Designing an antibody against a SEA domain-containing protein

The target was a SEA domain-containing protein, possibly just one domain of it, with this sequence: MEITVALASVAVPPSSVQGSDREIALNAIRQDLYEEAKAQCPILSKVYEATCRVTSVNIFRSQAVTKDGPPSFSITGTAKYELKTSDSDTKQ

The starting binder was an antibody Fv, made of a heavy and a light variable domain: VH: QVQLVQSGAEVKKPGSSVKVSCKASGYTSDRYVFSWVRQAPGQGLEYLGYIIPIASWTNYNEKFKGRVTITADKSTSTAYMELSSLRSEDTAVYYCARADRLIMYLSEKIVWGQGTMVTVSS VL: DVVMTQSPLSLPVTLGQPASISCRSSQSLLFGNSFSQLNWFQQRPGQSPRRLIYKGSERASGVPDRFSGSGSGTDFTLKISRVEAEDVGVYYCMQSKQFPPTFGQGTKLEIK

Co-folded model of the target and the binder:
């Protein structure tokens, strides 16, 4: 069974960070999203009584056009999980 | 365990500036956010802005953008909030808060300082 | 800015009885179909705020299970199943979907 979980979305002010400082902040955001993705499996395993593994993490950004200011960005994370109940339930 | 200790109360005249400090102890993660929030006497809470110290990334509530400056010193784990051109309406308790994630609503813990009373009177 | 409206603003409650506080936002706080970006804070007399609930319904670490958050989108409720003396204080909802975060006006809970 496969489940997709929305992890987070965070707005990024486009003019507040330039060059290397921008990349440092973006990498730190990615780390938070990966850690959140990892944290979901214990919760999912307990709820579904199944083994859980992360199969993918998708981190994407979009640009919002603003009328009177610089464009803004959002960083959004989603993750997919594989949940497996015991195949030993093949009690046949 | 993280604790936040803020600088002491201040009495200021209109038109002056105040700078409040917030020192964190007991935690070493470099992925954290300091936020500043104020509370006027008998009133609710109002968000001023934040800093992400690892990248010196700041964001300010537009209401205060021309008057507020938030900085941090990573070597001392201390954040600062400076508010300029003070008015009587700026009389409030000023709180710092620290989240252990850059995406604050994902943080399990948010730690608050004890608050700093700033009184603006003529 | 997102406007947050709480009711009631004053809530006298008898010890051991339930309490319920409503919060309404001017915009949906849903993130996808996963959770609402809504927080509840408690401020005891003379103390700093303390987060009780995040993501609309998740209890923060160390918060007693008599506190629960419910609701989705624009309408939210904080419930205390059995009020204790230590629950006296002001309760705030806060949205974190749109910068700047904004708070409700507060609900003062008192023991009758």
């Amino acid at each position: 069974m496969e489940i997709t979980v929305a992890l987070a979305s965070v707005a990024v002010p486009p003019s507040s960070v330039q060059g290397s400082d921008r990349e440092i902040a973006l990498n730190a955001i990615r780390q938070d999203l990966y850690e959140e993705a990892k944290a979901q499996c214990p919760i999912l395993s307990k709820v579904y009584e199944a083994t859980c593994r992360v199969t993918s993490v998708n981190i994407f950004r979009s640009q919002a056009v603003t009328k009177d200011g610089p464009p803004s960005f959002s960083i959004t994370g989603t993750a997919k999980y594989e949940l497996k109940t015991s195949d030993s339930d093949t009690k046949q | 365990q993280v604790q936040l200790v803020q600088s002491g109360a201040e009495v200021k005249k209109p038109g002056s500036s105040v700078k409040v400090s917030c020192k964190a102890s007991g935690y070493t993660s470099d992925r954290y956010v300091f936020s500043w929030v104020r509370q006027a006497p008998g009133q609710g809470l109002e968000y001023l802005g934040y800093i992400i110290p690892i990248a010196s990334w700041t964001n300010y509530n537009e209401k205060f953008k021309g008057r507020v400056t938030i900085t941090a010193d990573k070597s001392t784990s201390t954040a600062y909030m400076e508010l300029s051109s003070l008015r009587s309406e700026d009389t409030a308790v000023y709180y710092c808060a620290r989240a252990d994630r850059l995406i604050m609503y994902l943080s399990e813990k948010i730690v608050w300082g004890q608050g700093t009373m700033v009184t603006v009177s003529s | 800015d997102v406007v947050m409206t709480q009711s009631p603003l004053s809530l006298p409650v008898t010890l051991g009885q339930p309490a319920s506080i409503s919060c309404r936002s001017s915009q949906s706080l849903l993130f996808g179909n996963s959770f609402s970006q809504l927080n509840w804070f408690q401020q005891r007399p003379g103390q700093s705020p303390r987060r009780l609930i995040y993501k609309g319904s998740e209890r923060a670490s160390g918060v007693p299970d008599r506190f629960s958050g419910s609701g989705s989108g624009t309408d939210f409720t904080l419930k205390i199943s059995r009020v204790e003396a230590e629950d006296v204080g002001v309760y705030y909802c806060m949205q974190s979907k749109q910068f700047p975060p904004t708070f409700g006006q507060g609900t003062k809970l008192e023991i009758k």

The site combined a helical stretch of the target, from D21 to E36, with a strand from T4 to V12 and nearby residues such as P13, Q18, P70 and T76. Numbering is sequential along each chain, not by an antibody scheme, and binder residues are labelled heavy or light. All structures, and all gains or losses in binding, were computed rather than measured. Each design added a mutation to the baseline, meaning the best design so far, and was compared with it.

Introduced into the starting binder, heavy I54R gave a lower predicted affinity and was dropped. The isoleucine, in CDR-H2, had rested against target I24, whereas the arginine could not be placed reliably. A long, charged side chain probably made a poor partner for this nonpolar spot on the helix.

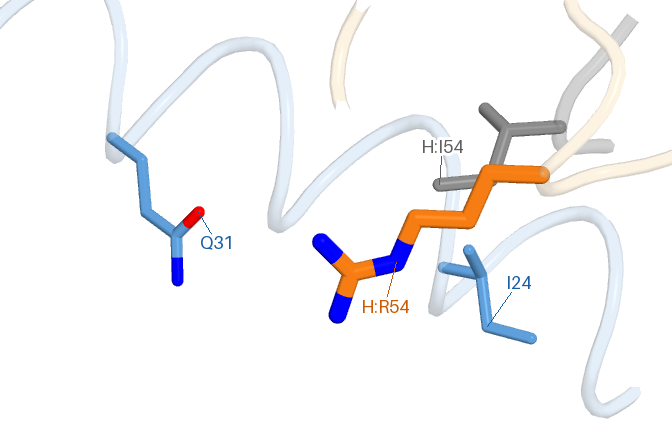
Heavy I54R near target I24 and Q31, with the old side chain gray, the new one orange and target residues blue. These views use one predicted model apiece and draw its polar contacts as dashes; some don't hold up in repeat predictions, and the text doesn't count them.

With heavy Y105M, the modelled hold on the target tightened, and this design became the baseline. In CDR-H3, the tyrosine had contacted target A8. Methionine reached both A8 and S9, and light S34 gained a hydrogen bond to the backbone of target A6. A flexible side chain may have settled against the strand more easily than a rigid ring.

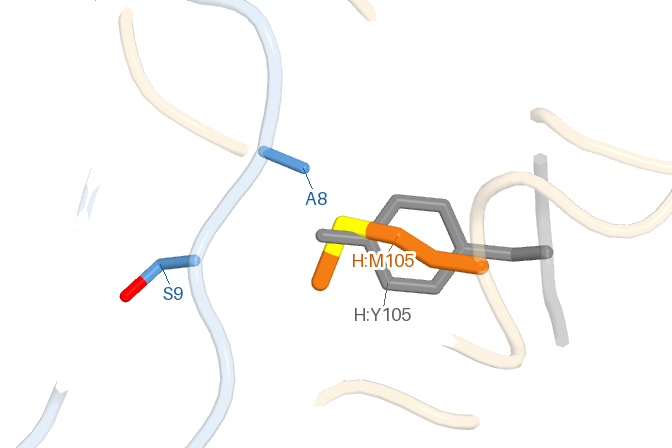
Heavy Y105M beside target A8 and S9.

When heavy I54T was applied, binding was predicted to weaken, so the baseline stood. Threonine only grazed target I24, and new contacts elsewhere, including a salt bridge from heavy R101 to target E35, did not compensate. Together with the arginine result, this suggested that the position needed a reasonably large nonpolar side chain.

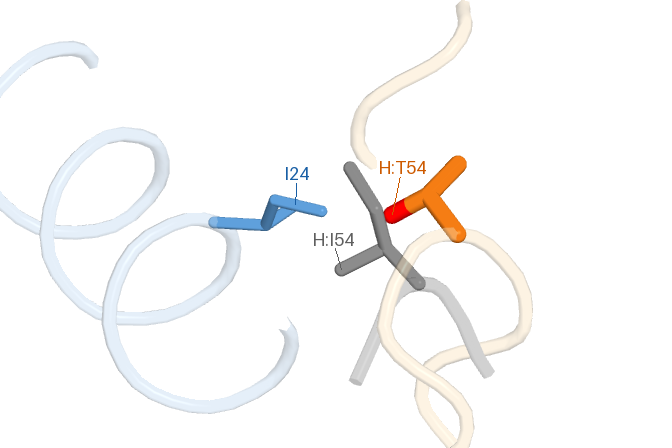
Heavy I54T beside target I24.

Heavy L106V, placed in the baseline, left predicted binding about where it was and was not kept. This CDR-H3 leucine had touched target A8 and E36, while the shorter valine reached only E36. The extra reach to A8 apparently mattered little.

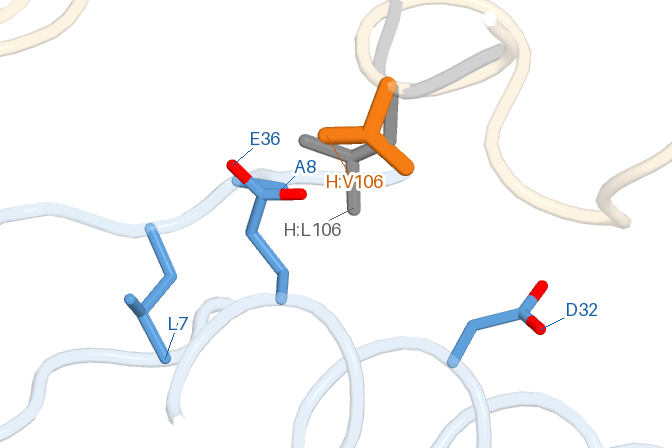
Heavy L106V with target L7, A8, D32 and E36.

Consider heavy L106R, which made predicted binding far worse and was discarded. Arginine might have seemed a natural partner for the acidic target residues D32 and E36, but it found no well-defined position to replace leucine's contacts with A8 and E36. Since valine had been tolerated, the spot seemed to suit a compact nonpolar group.

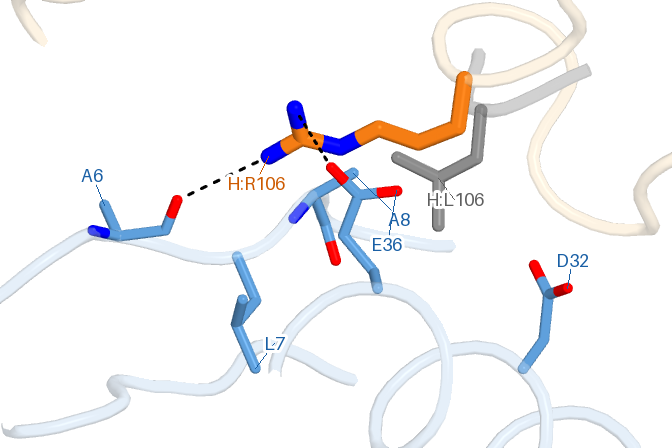
Heavy L106R with target A6, L7, A8, D32 and E36.

Introduced into CDR-H1, heavy R31M gave a much lower computed affinity, and arginine stayed. It had lain against target A28 and Q31, hydrogen-bonded to Q31 and formed salt bridges with D32 and E35. Methionine's placement was uncertain, and a neutral side chain cannot pair with those acids, which probably explained much of the loss.

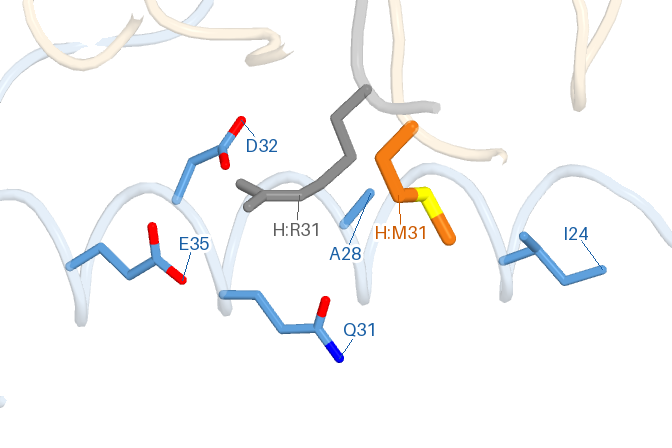
Heavy R31M with target I24, A28, Q31, D32 and E35.

With heavy I52M, the predicted grip tightened, and the mutation joined heavy Y105M in the baseline. The CDR-H2 isoleucine had made no consistent target contact, and methionine merely brushed target V10. However, heavy Y50 gained a hydrogen bond to the backbone of target A11, light F99 met that same alanine, and light F31 met target T76. Meanwhile, heavy R101 lost a hydrogen bond to target D32, and light K55 its salt bridge to target E36. The benefit may have been indirect, through a reseating of neighbouring residues along the strand.

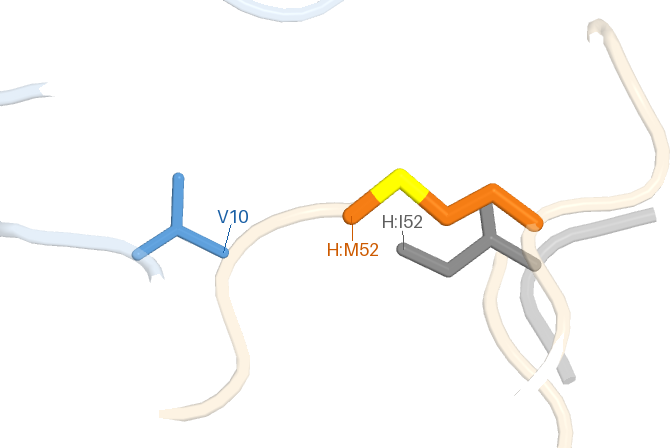
Heavy I52M beside target V10.

When light F31L was applied, modelled binding strengthened, and this mutation was also carried forward. The CDR-L1 phenylalanine had covered target A6 through S9 and T76, while leucine touched only A6 and A8. Heavy M105 also lost its contacts with target A8 and S9. In exchange, light N33 gained hydrogen bonds to the backbone of target T4 and A6, and light S34 settled against A6. The smaller side chain plausibly let its loop approach the strand more closely.

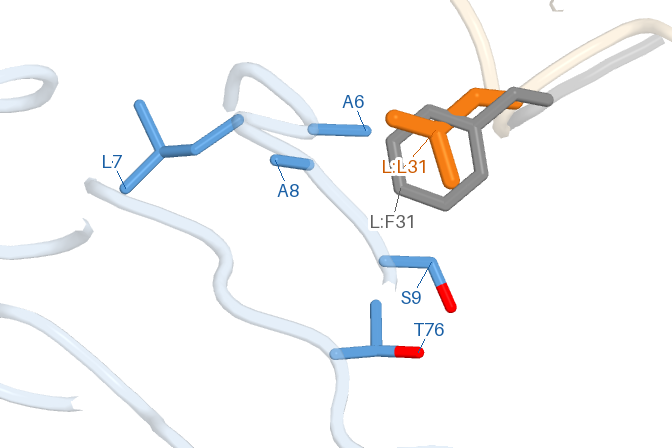
Light F31L with target A6, L7, A8, S9 and T76.

Heavy S56Y, placed in the new baseline, shifted predicted binding sharply for the worse and was dropped. Neither residue at this CDR-H2 position engaged the target steadily. Among other changes, heavy W57 traded target R22 for I29, and light N33 lost its bond to target A6. The bulky ring may have disturbed the loop, although the contacts did not clearly explain so large a loss.

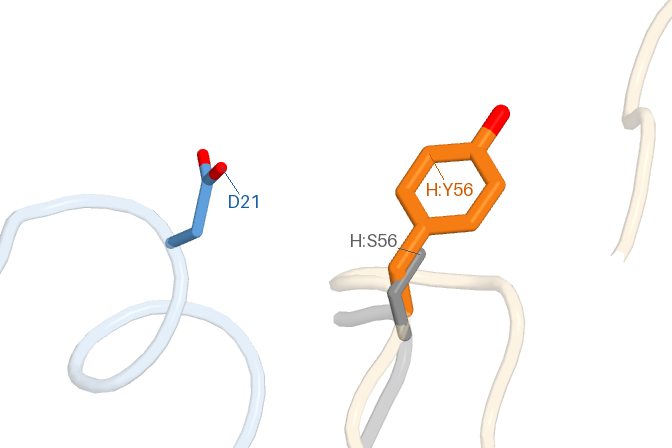
Heavy S56Y near target D21.

Consider light Q37Y, in CDR-L1, which worsened computed binding and was not kept. Glutamine had only skimmed target S9, whereas tyrosine hydrogen-bonded to both its side chain and its backbone. Yet light L31 and heavy I103 lost contact with target A8, and light N33 lost its bond to target T4. The new bonds seemingly did not repay the disruption around them.

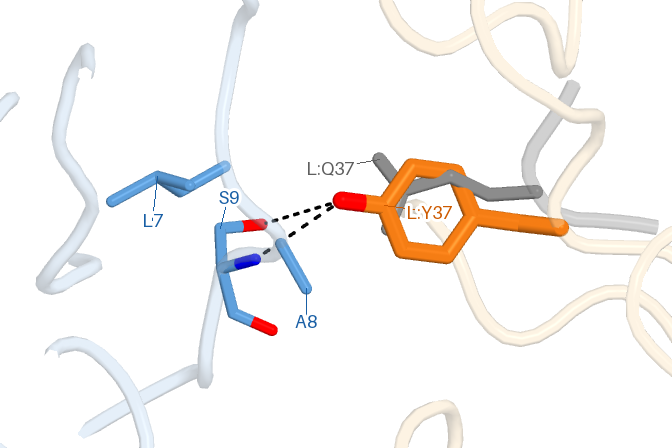
Light Q37Y with target L7, A8 and S9.

Introduced into CDR-H3, heavy L102I roughly conserved the predicted affinity, and the baseline stood. Leucine had lain against target A28 and I29, and isoleucine lay against A28 and D32. Both hydrogen-bonded to target D32 through their own backbone, an interaction that a similar side chain could readily preserve.

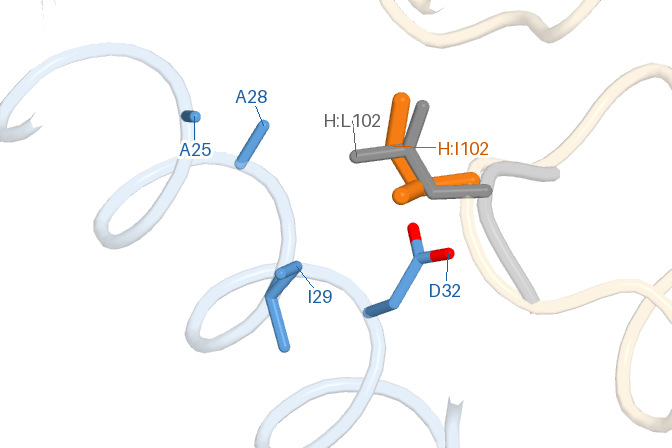
Heavy L102I with target A25, A28, I29 and D32.

With light K55H, the modelled hold loosened, so lysine was retained. In the current baseline, this CDR-L2 lysine again formed a salt bridge with target E36, while histidine made no lasting contact. Being shorter and mostly uncharged at neutral pH, histidine was probably a poor partner for the glutamate.

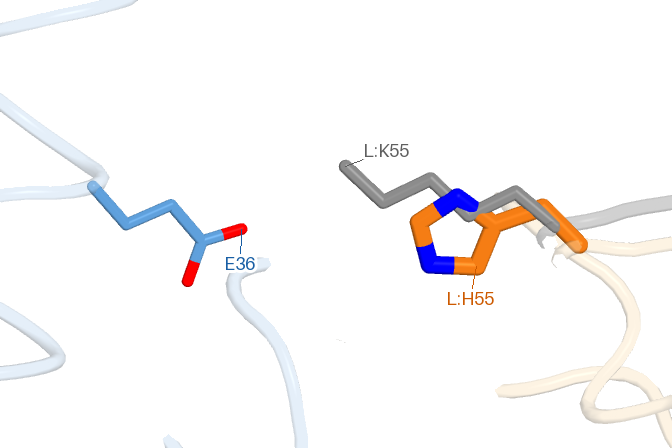
Light K55H near target E36.

When heavy Y50D was applied, binding was predicted to stay much the same, and the mutation was not adopted. Aspartate gave up the CDR-H2 tyrosine's hydrogen bond to the backbone of target A11. Heavy W57 left target P13 and gained S16 and I29, while heavy I54 and A55 each lost a helix contact. These gains and losses may have roughly cancelled.

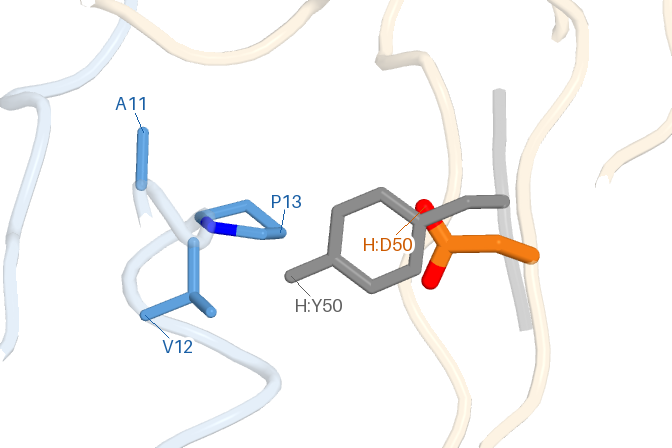
Heavy Y50D with target A11, V12 and P13.

Heavy L102V, placed in the baseline, left computed binding essentially level, and leucine stayed. Valine kept the contacts with target A28 and I29 and the bond from its backbone to D32, and it also rested against D32. With leucine, isoleucine and valine performing alike, the exact shape of this aliphatic side chain appeared unimportant.

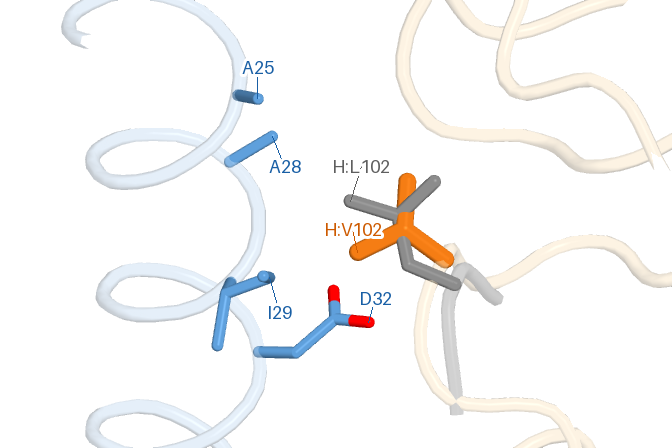
Heavy L102V with target A25, A28, I29 and D32.

Consider heavy W57H, which greatly weakened predicted binding and was discarded. The CDR-H2 tryptophan had spanned target V12, P13, Q18, R22 and A25, bridging strand, loop and helix. Histidine touched only P13 and V17, and heavy Y50, I54 and A55 lost contacts too. The smaller, more polar ring probably could not fill this broad patch or support its neighbours.

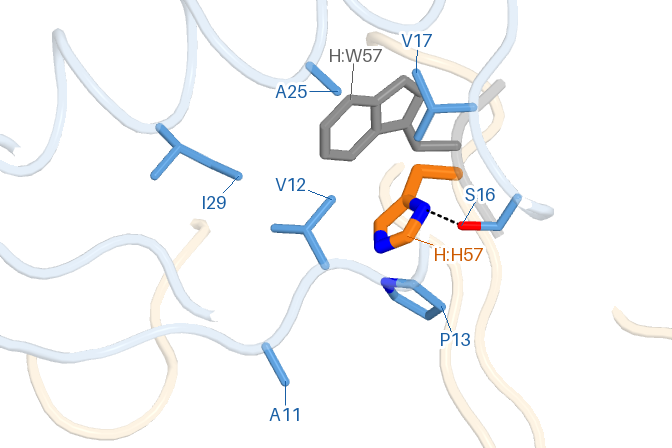
Heavy W57H with target A11, V12, P13, S16, V17, A25 and I29.

Introduced into CDR-H2, heavy T58W gave a far lower predicted affinity and was dropped. Both threonine and tryptophan made only glancing contact with target P13. Farther away, heavy I103 lost target A8, and light L31 and N33 lost their contacts with target A6. The added bulk may have shifted the binder along the strand while offering nothing locally.

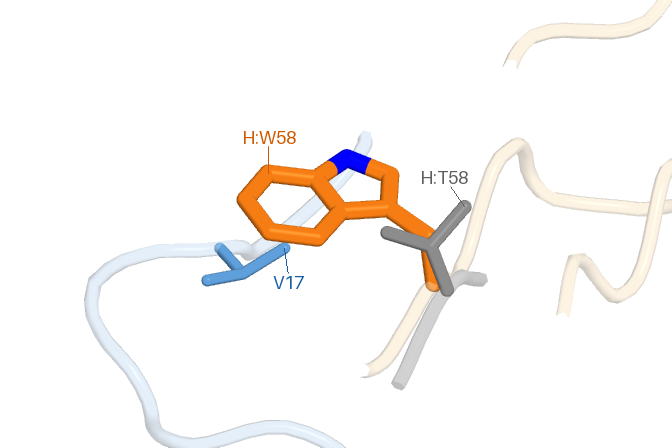
Heavy T58W near target V17.

With light N33Y, the computed hold slackened, and asparagine was retained. Its hydrogen bonds from CDR-L1 to the backbone of target T4 and A6 disappeared, and tyrosine found no stable partner. A small amide can both donate and accept hydrogen bonds, which likely suited the exposed strand backbone better than a large ring did.

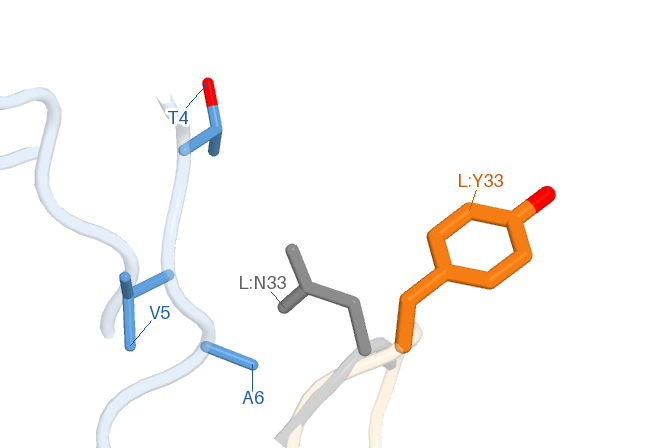
Light N33Y with target T4, V5 and A6.

When heavy Y50M was applied, binding was predicted to weaken, and the baseline stood. The hydrogen bond to target A11 vanished, as did the packing of light F99 against A11 and of heavy R101 and L106 against target D32. Aspartate had lost the same bond without a clear penalty, so the difference more likely lay in the surrounding rearrangements.

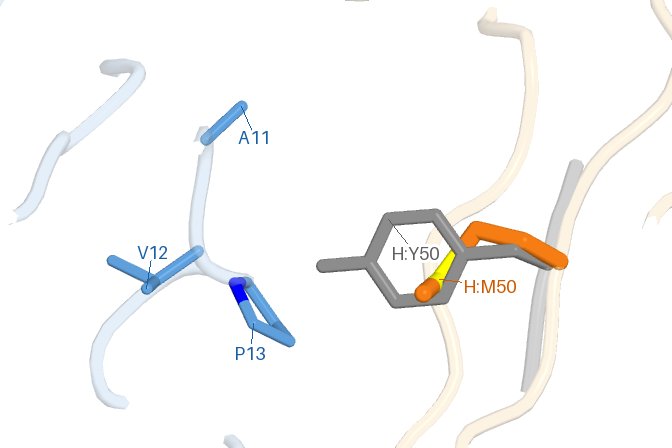
Heavy Y50M with target A11, V12 and P13.

The best design overall carried heavy I52M/Y105M and light F31L. It was predicted to bind far better than the starting antibody, with moderate confidence in the modelled interface. Its sequence was: VH: QVQLVQSGAEVKKPGSSVKVSCKASGYTSDRYVFSWVRQAPGQGLEYLGYIMPIASWTNYNEKFKGRVTITADKSTSTAYMELSSLRSEDTAVYYCARADRLIMMLSEKIVWGQGTMVTVSS VL: DVVMTQSPLSLPVTLGQPASISCRSSQSLLLGNSFSQLNWFQQRPGQSPRRLIYKGSERASGVPDRFSGSGSGTDFTLKISRVEAEDVGVYYCMQSKQFPPTFGQGTKLEIK

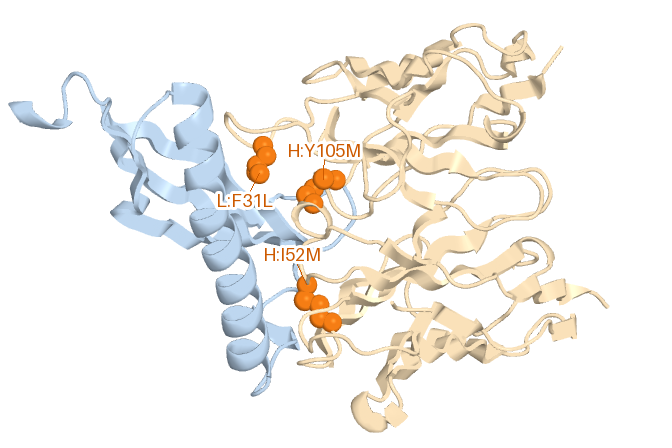
The whole final complex, with the target pale blue, the binder pale orange, and the side chains of heavy I52M/Y105M and light F31L as orange spheres.

On the target's helix, the predictions favored positive charge at heavy R31, heavy R101 and light K55, facing the acidic D32, E35 and E36. They favored nonpolar side chains alongside: heavy I54 against target I24, a broad aromatic ring at heavy W57 between strand and helix, and aliphatic residues at heavy 102 and 106, where valine served about as well as leucine. Heavy I103 covered target A8, V10 and L33, although, like heavy R101, it was never varied. Along the strand, the predictions favored leucine at light 31 and the small polar residues light N33 and S34, which bonded to the target's backbone. Methionine was preferred at heavy 52 and 105, despite little direct contact in the final model.

The changes to avoid were large aromatics at heavy 56 and 58 or light 33 and 37, arginine at heavy 54 or 106, threonine at heavy 54, methionine at heavy 50, a smaller ring at heavy 57, and loss of the charge at heavy 31 or light 55. The predictions appeared to reward side chains that let the surrounding loops sit well on both helix and strand, even when those side chains touched less of the target themselves.